Shaping a minibinder against a Dyadobacter acyl carrier protein

The target is an acyl carrier protein from Dyadobacter, or possibly one domain of it: MEVESDMKQILISRFQIAKDVITSEAEFKKDLGLDSLDVMELVIELENVFNIHIADEDAASILTFGDAVTCVQAGIRP

The starting design is a 94-residue minibinder: MSLRERKRKFPRFRFFKELFRMLLEFEELSGNGGQSDEEAYREFVRLLKEFLESTKDPELAEVLREFIEILETREYSYEEIRREFREIFREYFV

Modelled complex:
């Protein structure tokens, strides 16, 4: 199970973001062109795909792709 | 915007996050083809009505009630519903 790779594929396929710009430091809003609704949709999609729950306060704190990967990885670990 | 300013929007965040979760569940049941299954659509509307009963903010409850009324006029596709939800969300998270 490759969390980061799967998450990149979601961004590419669902949000049509170029693979080259998806770096750990890339901000969803400033660098990847997503608005607040897109980020909320992404969070919910990640919960569904990985069968996890991301606490609302953690979801609200996600700024970068790396932040999102960290949240998903933490949610997978019991 | 500071982290504290973001947290002041938190109660409405929970409301819209829950609505999105129900919408994504509807997408899964409808098969992504653009034409929803009648049973999946009825279940989606039923879940929205249950969520309305638990919605305490009167402004948000009115928005949800109107949304449900629209959905009961005909069967809408996932894409149509998602587009309408985006318009409503934009008004509340400006």

The binder's first and fourth helices face a greasy patch on the target, Leu37, Met40 and Ile44, bordered by the acidic Asp35, Asp38, Glu41, Glu47 and Asp56. All structures and outcomes here are a model's predictions, plausible but untested. Every edit is to the binder, and each candidate is built from and compared with the incumbent, the best design so far.

The first candidate combines p.Lys17Ile, p.Leu24Asn and p.Arg86Met. Lys17 pairs with target Glu47 and Asp56, Leu24 rests on target Ile44, and Arg86 pairs with target Asp35, Asp38 and Glu41. Predicted affinity decreases, and no reliable binding arrangement emerges. Removing positive charge from both sides of an acidic site is a plausible cause.

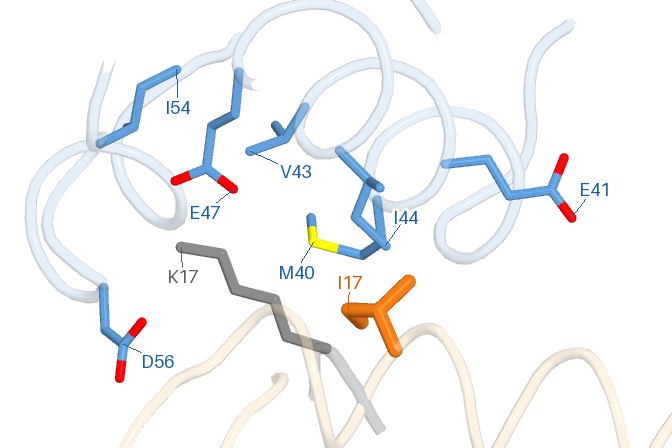
The p.Lys17Ile edit near target Ile44, Glu47 and Asp56, with the old side chain gray, the new one orange and target residues blue. Here and below, any dashes link polar atoms that lie close in one sampled model; the text goes by what most predictions agree on, which may be fewer bonds.

Next comes p.Arg86Leu alone, replacing an arginine that lies against target Leu37 as well as the acids. The edit is predicted to be harmful, and the binder's placement is again uncertain. Leucine can supply greasy contact but no salt bridges, so the charge probably matters.

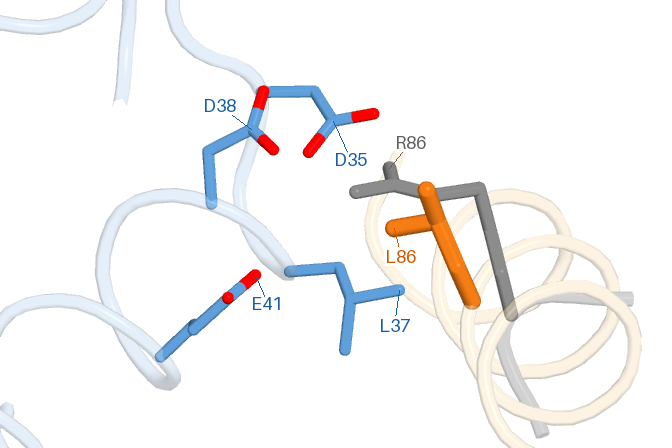
The p.Arg86Leu edit, overlaid on the earlier pose, near target Asp35, Leu37, Asp38 and Glu41.

With p.Lys17Asn, p.Glu27Tyr and p.Arg86Asp, the same two basic residues change, along with Glu27, the salt-bridge partner of target Arg14. Predicted affinity decreases, with no dependable pose. All three lose a complementary charge, and Asp86 would likely repel its acidic neighbours.

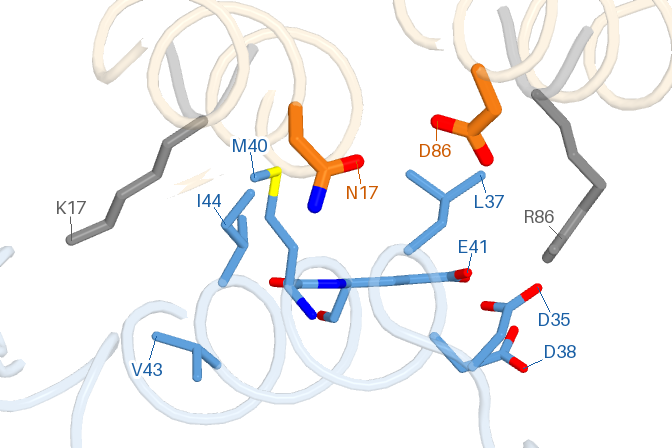
The p.Lys17Asn and p.Arg86Asp edits, overlaid on the earlier pose, with target Asp35, Asp38, Glu41 and Ile44.

The edit p.Phe13Tyr adds a hydroxyl to a ring lying against target Met40, Asp56 and Ala59. Predicted affinity increases, making this the incumbent. Tyr13 stays against Met40 and Asp56. Binder Arg82 gains a salt bridge to target Asp38, while Arg86 loses its bridge to target Glu41 and Lys17 its hydrogen bond to the backbone of target Ile54. These mixed shifts do not clearly explain the gain.

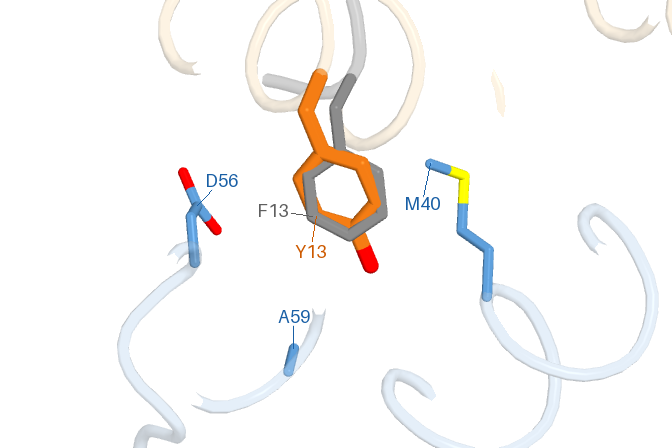
The p.Phe13Tyr edit beside target Met40, Asp56 and Ala59.

The same substitution nearby, p.Phe10Tyr, alters a ring that only grazes target Asp56 and Glu57. It is predicted to be harmless, with about the same affinity, and is not kept. Tyr10 settles against target Glu57 and Ala60, to no evident benefit.

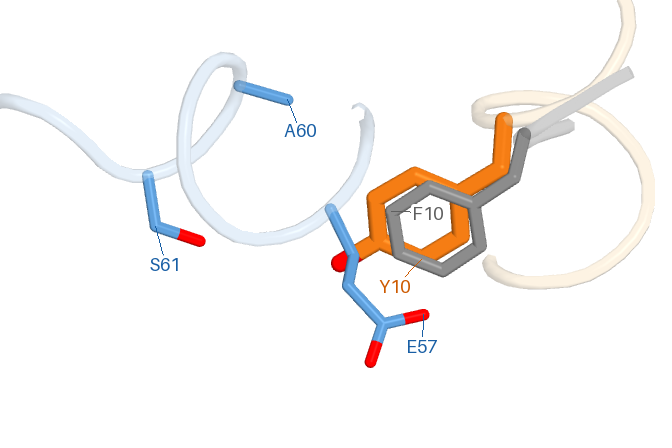
The p.Phe10Tyr edit beside target Glu57 and Ala60.

Two rings give way in p.Phe20Leu and p.Phe89Val. Phe20 sits among target Leu37, Met40, Glu41 and Ile44, while Phe89 covers target Ser36, Leu37 and Met40. Predicted affinity increases greatly, and both edits are carried forward. Leu20 keeps the same partners, Val89 touches just Leu37, and binder Arg82 now reaches Leu37 too. Smaller side chains may let the helices seat better, though neither edit can be credited separately.

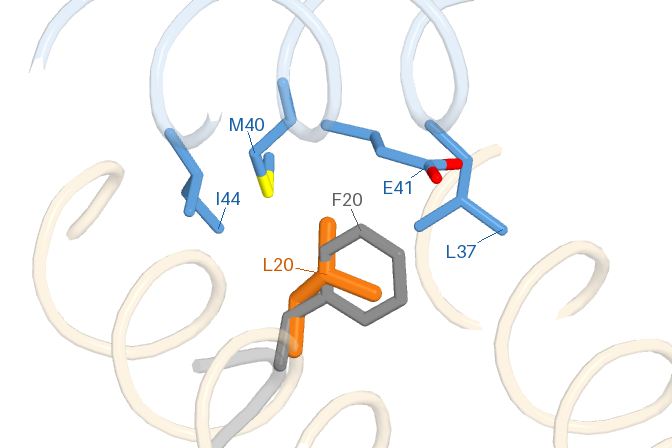
The p.Phe20Leu edit among target Leu37, Met40, Glu41 and Ile44.

The next candidate carries p.Arg86Glu and p.Val89Ala. Both old residues touch target Leu37, and Arg86 pairs with target Asp35 and Asp38. The combination is predicted to be very harmful. Ala89 still reaches Leu37 and binder Phe93 finds new contacts, but Glu86 sits close to Asp35, probably turning attraction into repulsion.

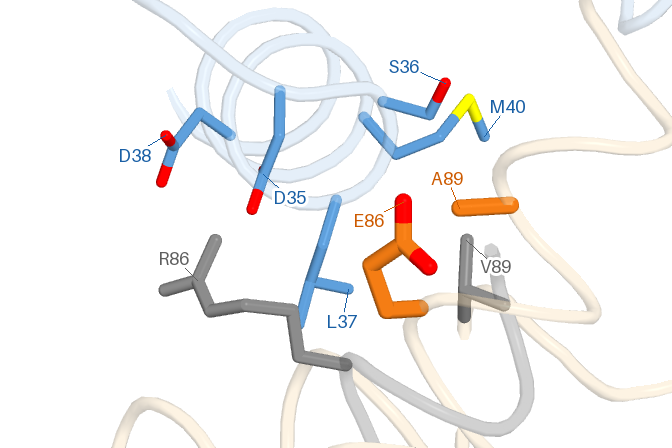
The p.Arg86Glu and p.Val89Ala edits near target Asp35, Ser36, Leu37 and Asp38.

In the first helix, p.Lys17Arg replaces a lysine that touches target Met40 and Ile44 and pairs with Glu47, while p.Leu20Pro replaces the leucine on the greasy patch. Predicted affinity decreases sharply, and the model cannot place the binder with confidence. Proline disrupts helices, which makes it the likelier culprit.

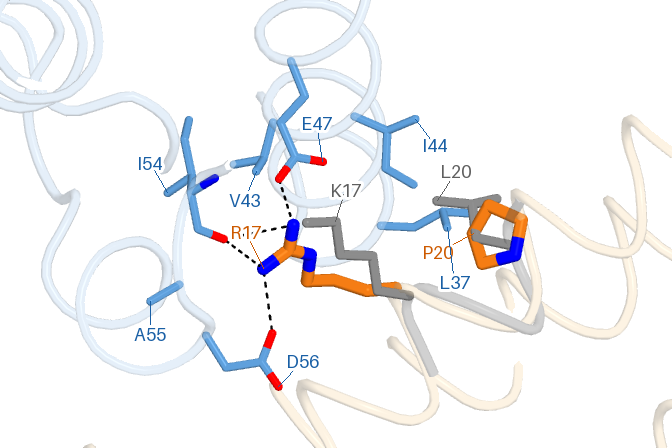
The p.Lys17Arg and p.Leu20Pro edits near target Leu37, Ile44, Glu47 and Asp56.

Another candidate joins p.Phe16Val, p.Arg86His and p.Phe93Pro. Both phenylalanines touch target Met40, and Arg86 bridges to target Asp35 and Asp38. Together the edits are predicted to be harmful. Val16 keeps Met40, Pro93 makes no lasting contact, and His86 hydrogen-bonds to Asp35, probably a poor substitute for salt bridges.

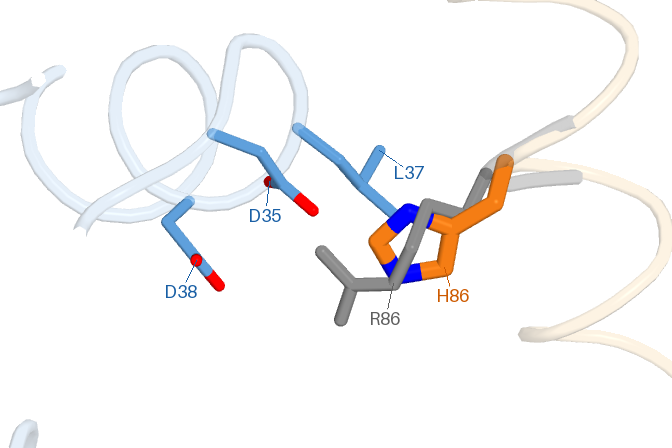
The p.Arg86His edit beside target Asp35, Leu37 and Asp38.

The pair p.Tyr13His and p.Arg86Tyr changes the ring against target Met40, Asp56 and Ala59, and the arginine at target Asp35 and Asp38. Predicted affinity decreases steeply, leaving no trustworthy pose. Lost charge at 86 may be compounded by a smaller, more polar ring at 13.

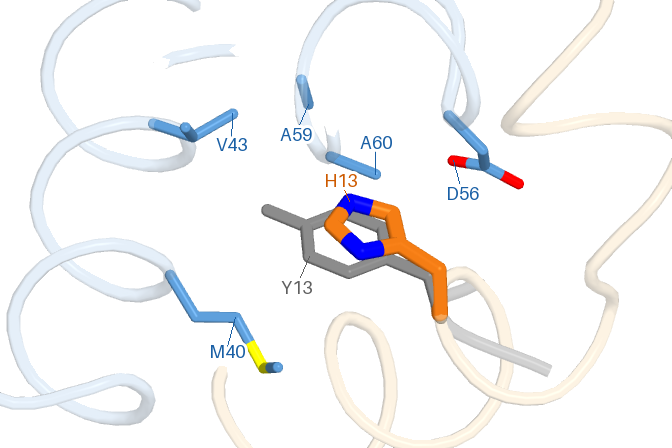
The p.Tyr13His edit, overlaid on the earlier pose, near target Met40, Asp56 and Ala59.

Then come p.Arg14Phe, p.Leu20Phe and p.Arg21Lys. Binder Arg14 rests against target Asp56, Leu20 occupies the greasy patch, and Arg21 pairs with target Glu47. This set is predicted to be very harmful. Phe14 and Phe20 keep their predecessors' partners, Lys21 touches target Ile44 without the salt bridge, and binder Leu24 loses target Glu41. The missing bridge and restored bulk at 20 may both contribute.

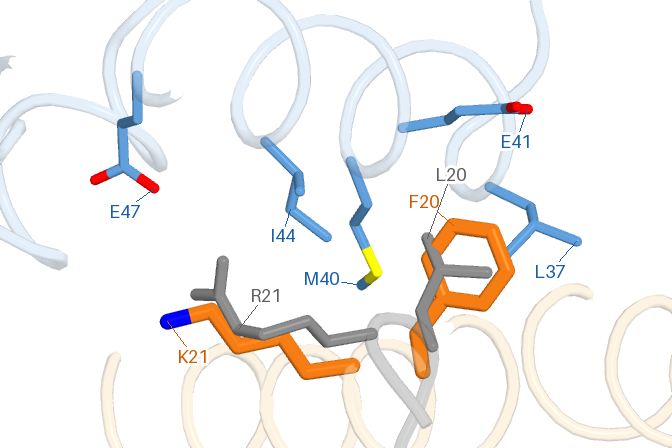
The p.Leu20Phe and p.Arg21Lys edits near target Leu37, Met40, Ile44 and Glu47.

The next trio is p.Lys9Phe, p.Tyr13Phe and p.Lys17Arg. Lys9 brushes target Ala60, Tyr13 touches target Met40, Asp56 and Ala59, and Lys17 pairs with target Glu47. Predicted affinity increases, giving a new incumbent. Phe9 and Phe13 both rest on Ala60. Arg17 leaves target Met40 and Ile44 but bridges Glu47 and Asp56 and hydrogen-bonds to the target's Ile54 backbone. Arginine's broad charged tip may suit this spot, which supports blaming the proline earlier, although the credit here is shared.

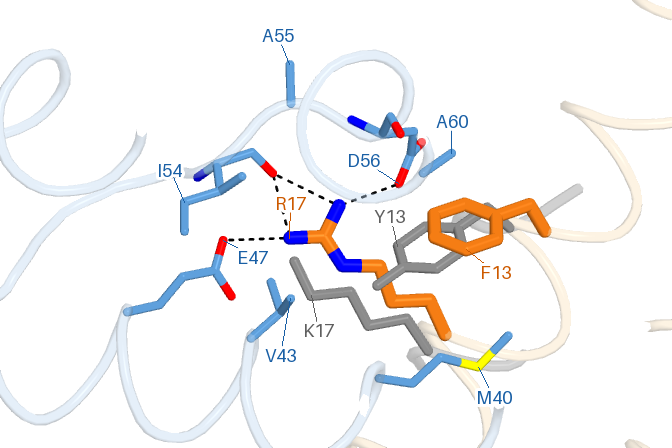
The p.Lys17Arg and p.Tyr13Phe edits near target Met40, Glu47, Ile54, Asp56 and Ala60.

In the fourth helix, p.Arg82Tyr and p.Phe85Leu replace residues that touch target Leu37, with Arg82 also bridging to target Asp38 and Glu41. Predicted affinity decreases greatly, and no convincing complex forms. Lost charge and thinner cover over Leu37 are both possible reasons.

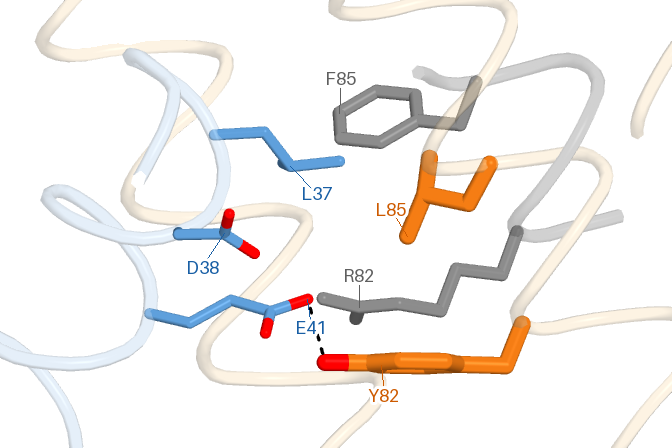
The p.Arg82Tyr and p.Phe85Leu edits near target Leu37, Asp38 and Glu41.

Another candidate brings p.Phe13Tyr, p.Arg14His and p.Arg82Lys. Phe13 spans target Met40, Asp56, Ala59 and Ala60, binder Arg14 pairs with target Asp56, and Arg82 with target Asp38 and Glu41. The combination is predicted to be helpful and becomes the incumbent. Tyr13 keeps the same neighbours, His14 hydrogen-bonds to Asp56, and Lys82 retains the bridge to Glu41. The contacts do not explain the gain, although tyrosine at 13 was favored on its own before.

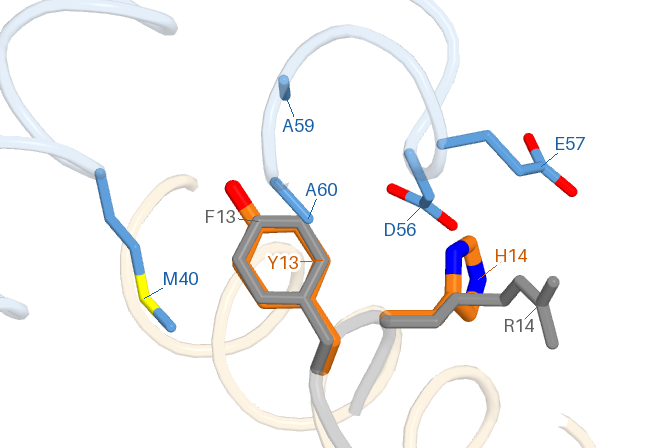
The p.Phe13Tyr and p.Arg14His edits beside target Met40, Asp56, Ala59 and Ala60.

Three aromatics change with p.Phe10Leu, p.Phe16Leu and p.Tyr92Asn. Phe10 touches target Asp56, Glu57 and Ala60, Phe16 touches target Met40, and Tyr92 has no steady partner on the target. The result is a large decrease in predicted affinity. Leu16 keeps Met40, but Leu10 retains only Glu57. Binder Arg90 also loses its bridge to target Asp35, and Val94 its backbone hydrogen bond to target Ser36, suggesting a wider loosening.

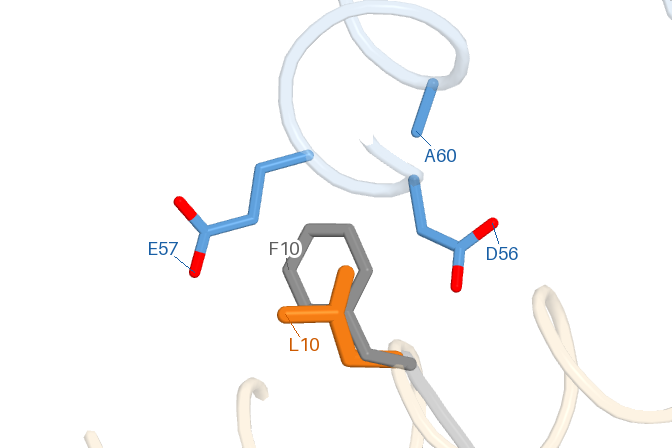
The p.Phe10Leu edit beside target Asp56, Glu57 and Ala60.

The edits p.Arg6Tyr, p.Leu29Ile and p.Ser77Thr lie at or beyond the interface's edge, where only Arg6 skims the target, at Glu57. They are predicted to be harmful. Tyr6 skims Glu57 too and the others remain out of contact, so the contacts offer no explanation.

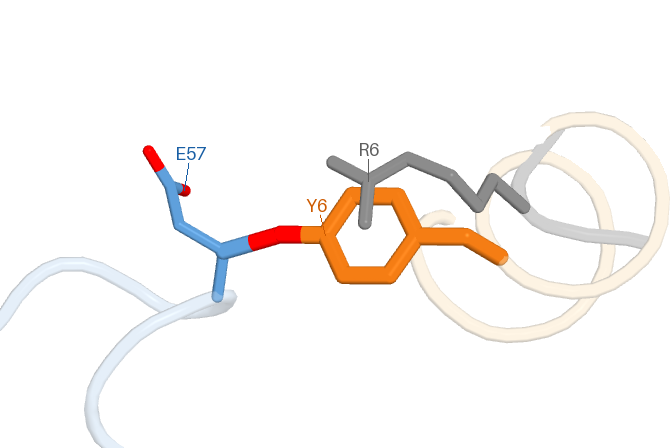
The p.Arg6Tyr edit near target Glu57.

Next, p.Arg6Tyr at that same light contact is paired with p.Ile81Ala, at a residue with no regular target contact. Predicted affinity decreases markedly. Neither new residue holds the target, and binder Val94 loses its backbone hydrogen bonds to target Lys29 and Ser36. Shrinking Ile81 may weaken the binder's own packing, though Tyr6 could share the blame.

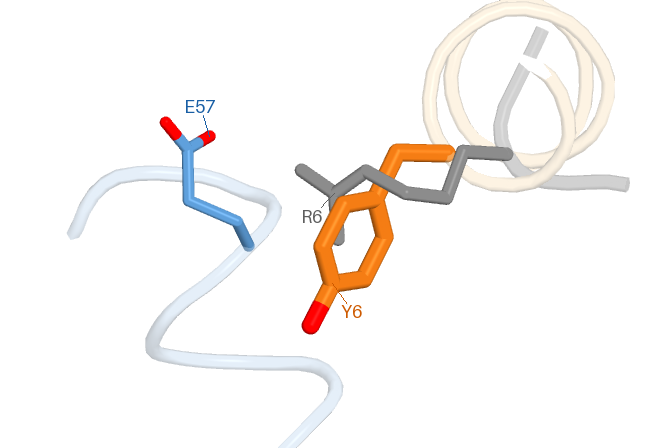
The p.Arg6Tyr edit with target Glu57.

The edit p.Leu60Asn changes a third-helix leucine that does not engage the target. It is predicted to be harmful. Asn60 also stays clear, and binder Val89 gains a contact with target Ser36. Asparagine is polar and a poor helix former, so the cost may lie in the binder's fold.

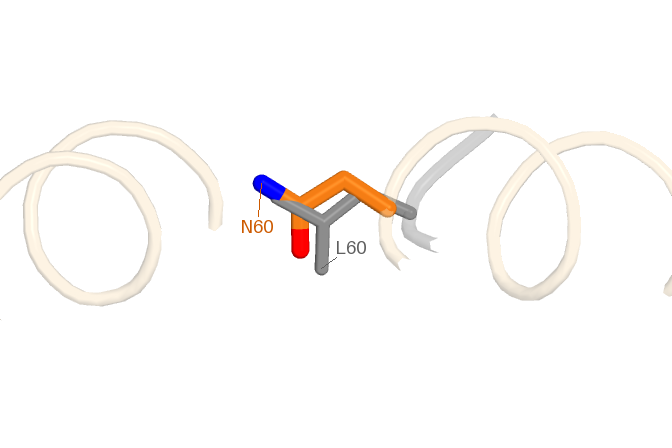
The p.Leu60Asn edit, with no target residue close enough to draw.

The best design overall carries p.Lys9Phe, p.Phe13Tyr, p.Arg14His, p.Lys17Arg, p.Phe20Leu, p.Arg82Lys and p.Phe89Val. Its predicted affinity is far above that of the start, and its interface is modelled with confidence: MSLRERKRFFPRYHFFRELLRMLLEFEELSGNGGQSDEEAYREFVRLLKEFLESTKDPELAEVLREFIEILETREYSYEEIKREFREIVREYFV

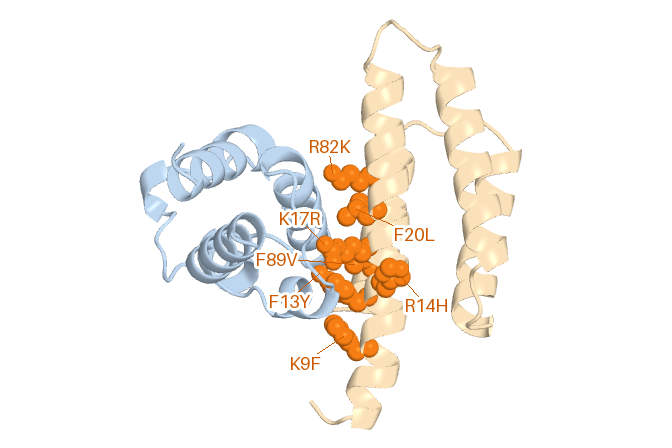
The final complex, with the target pale blue, the binder pale orange and side chains that differ from the start as orange spheres.

The predictions favor a hydrophobic centre with positive charge around it. Binder Leu20 and Val89, adopted together in place of bulkier rings, join Phe16, Leu24, Phe85 and Phe93 in covering target Leu37, Met40 and Ile44. Aromatics at binder positions 9, 10 and 13 extend that cover toward target Ala60, with tyrosine preferred at 13.

Around the edge, binder Arg17 and Arg21 meet target Glu47, Arg17 and His14 meet target Asp56, Lys82 meets target Glu41, and Arg86 and Arg90 meet target Asp35, while binder Glu27 answers target Arg14. The evidence is firmest for Arg86, which also holds target Asp38: every candidate replacing it has lower predicted affinity. The predictions argue against neutral or acidic residues there, against removing the charge at 17 or 82, and against proline in the first helix. They also favor keeping hydrophobic residues such as binder Leu60 and Ile81, even though these make no steady contact with the target.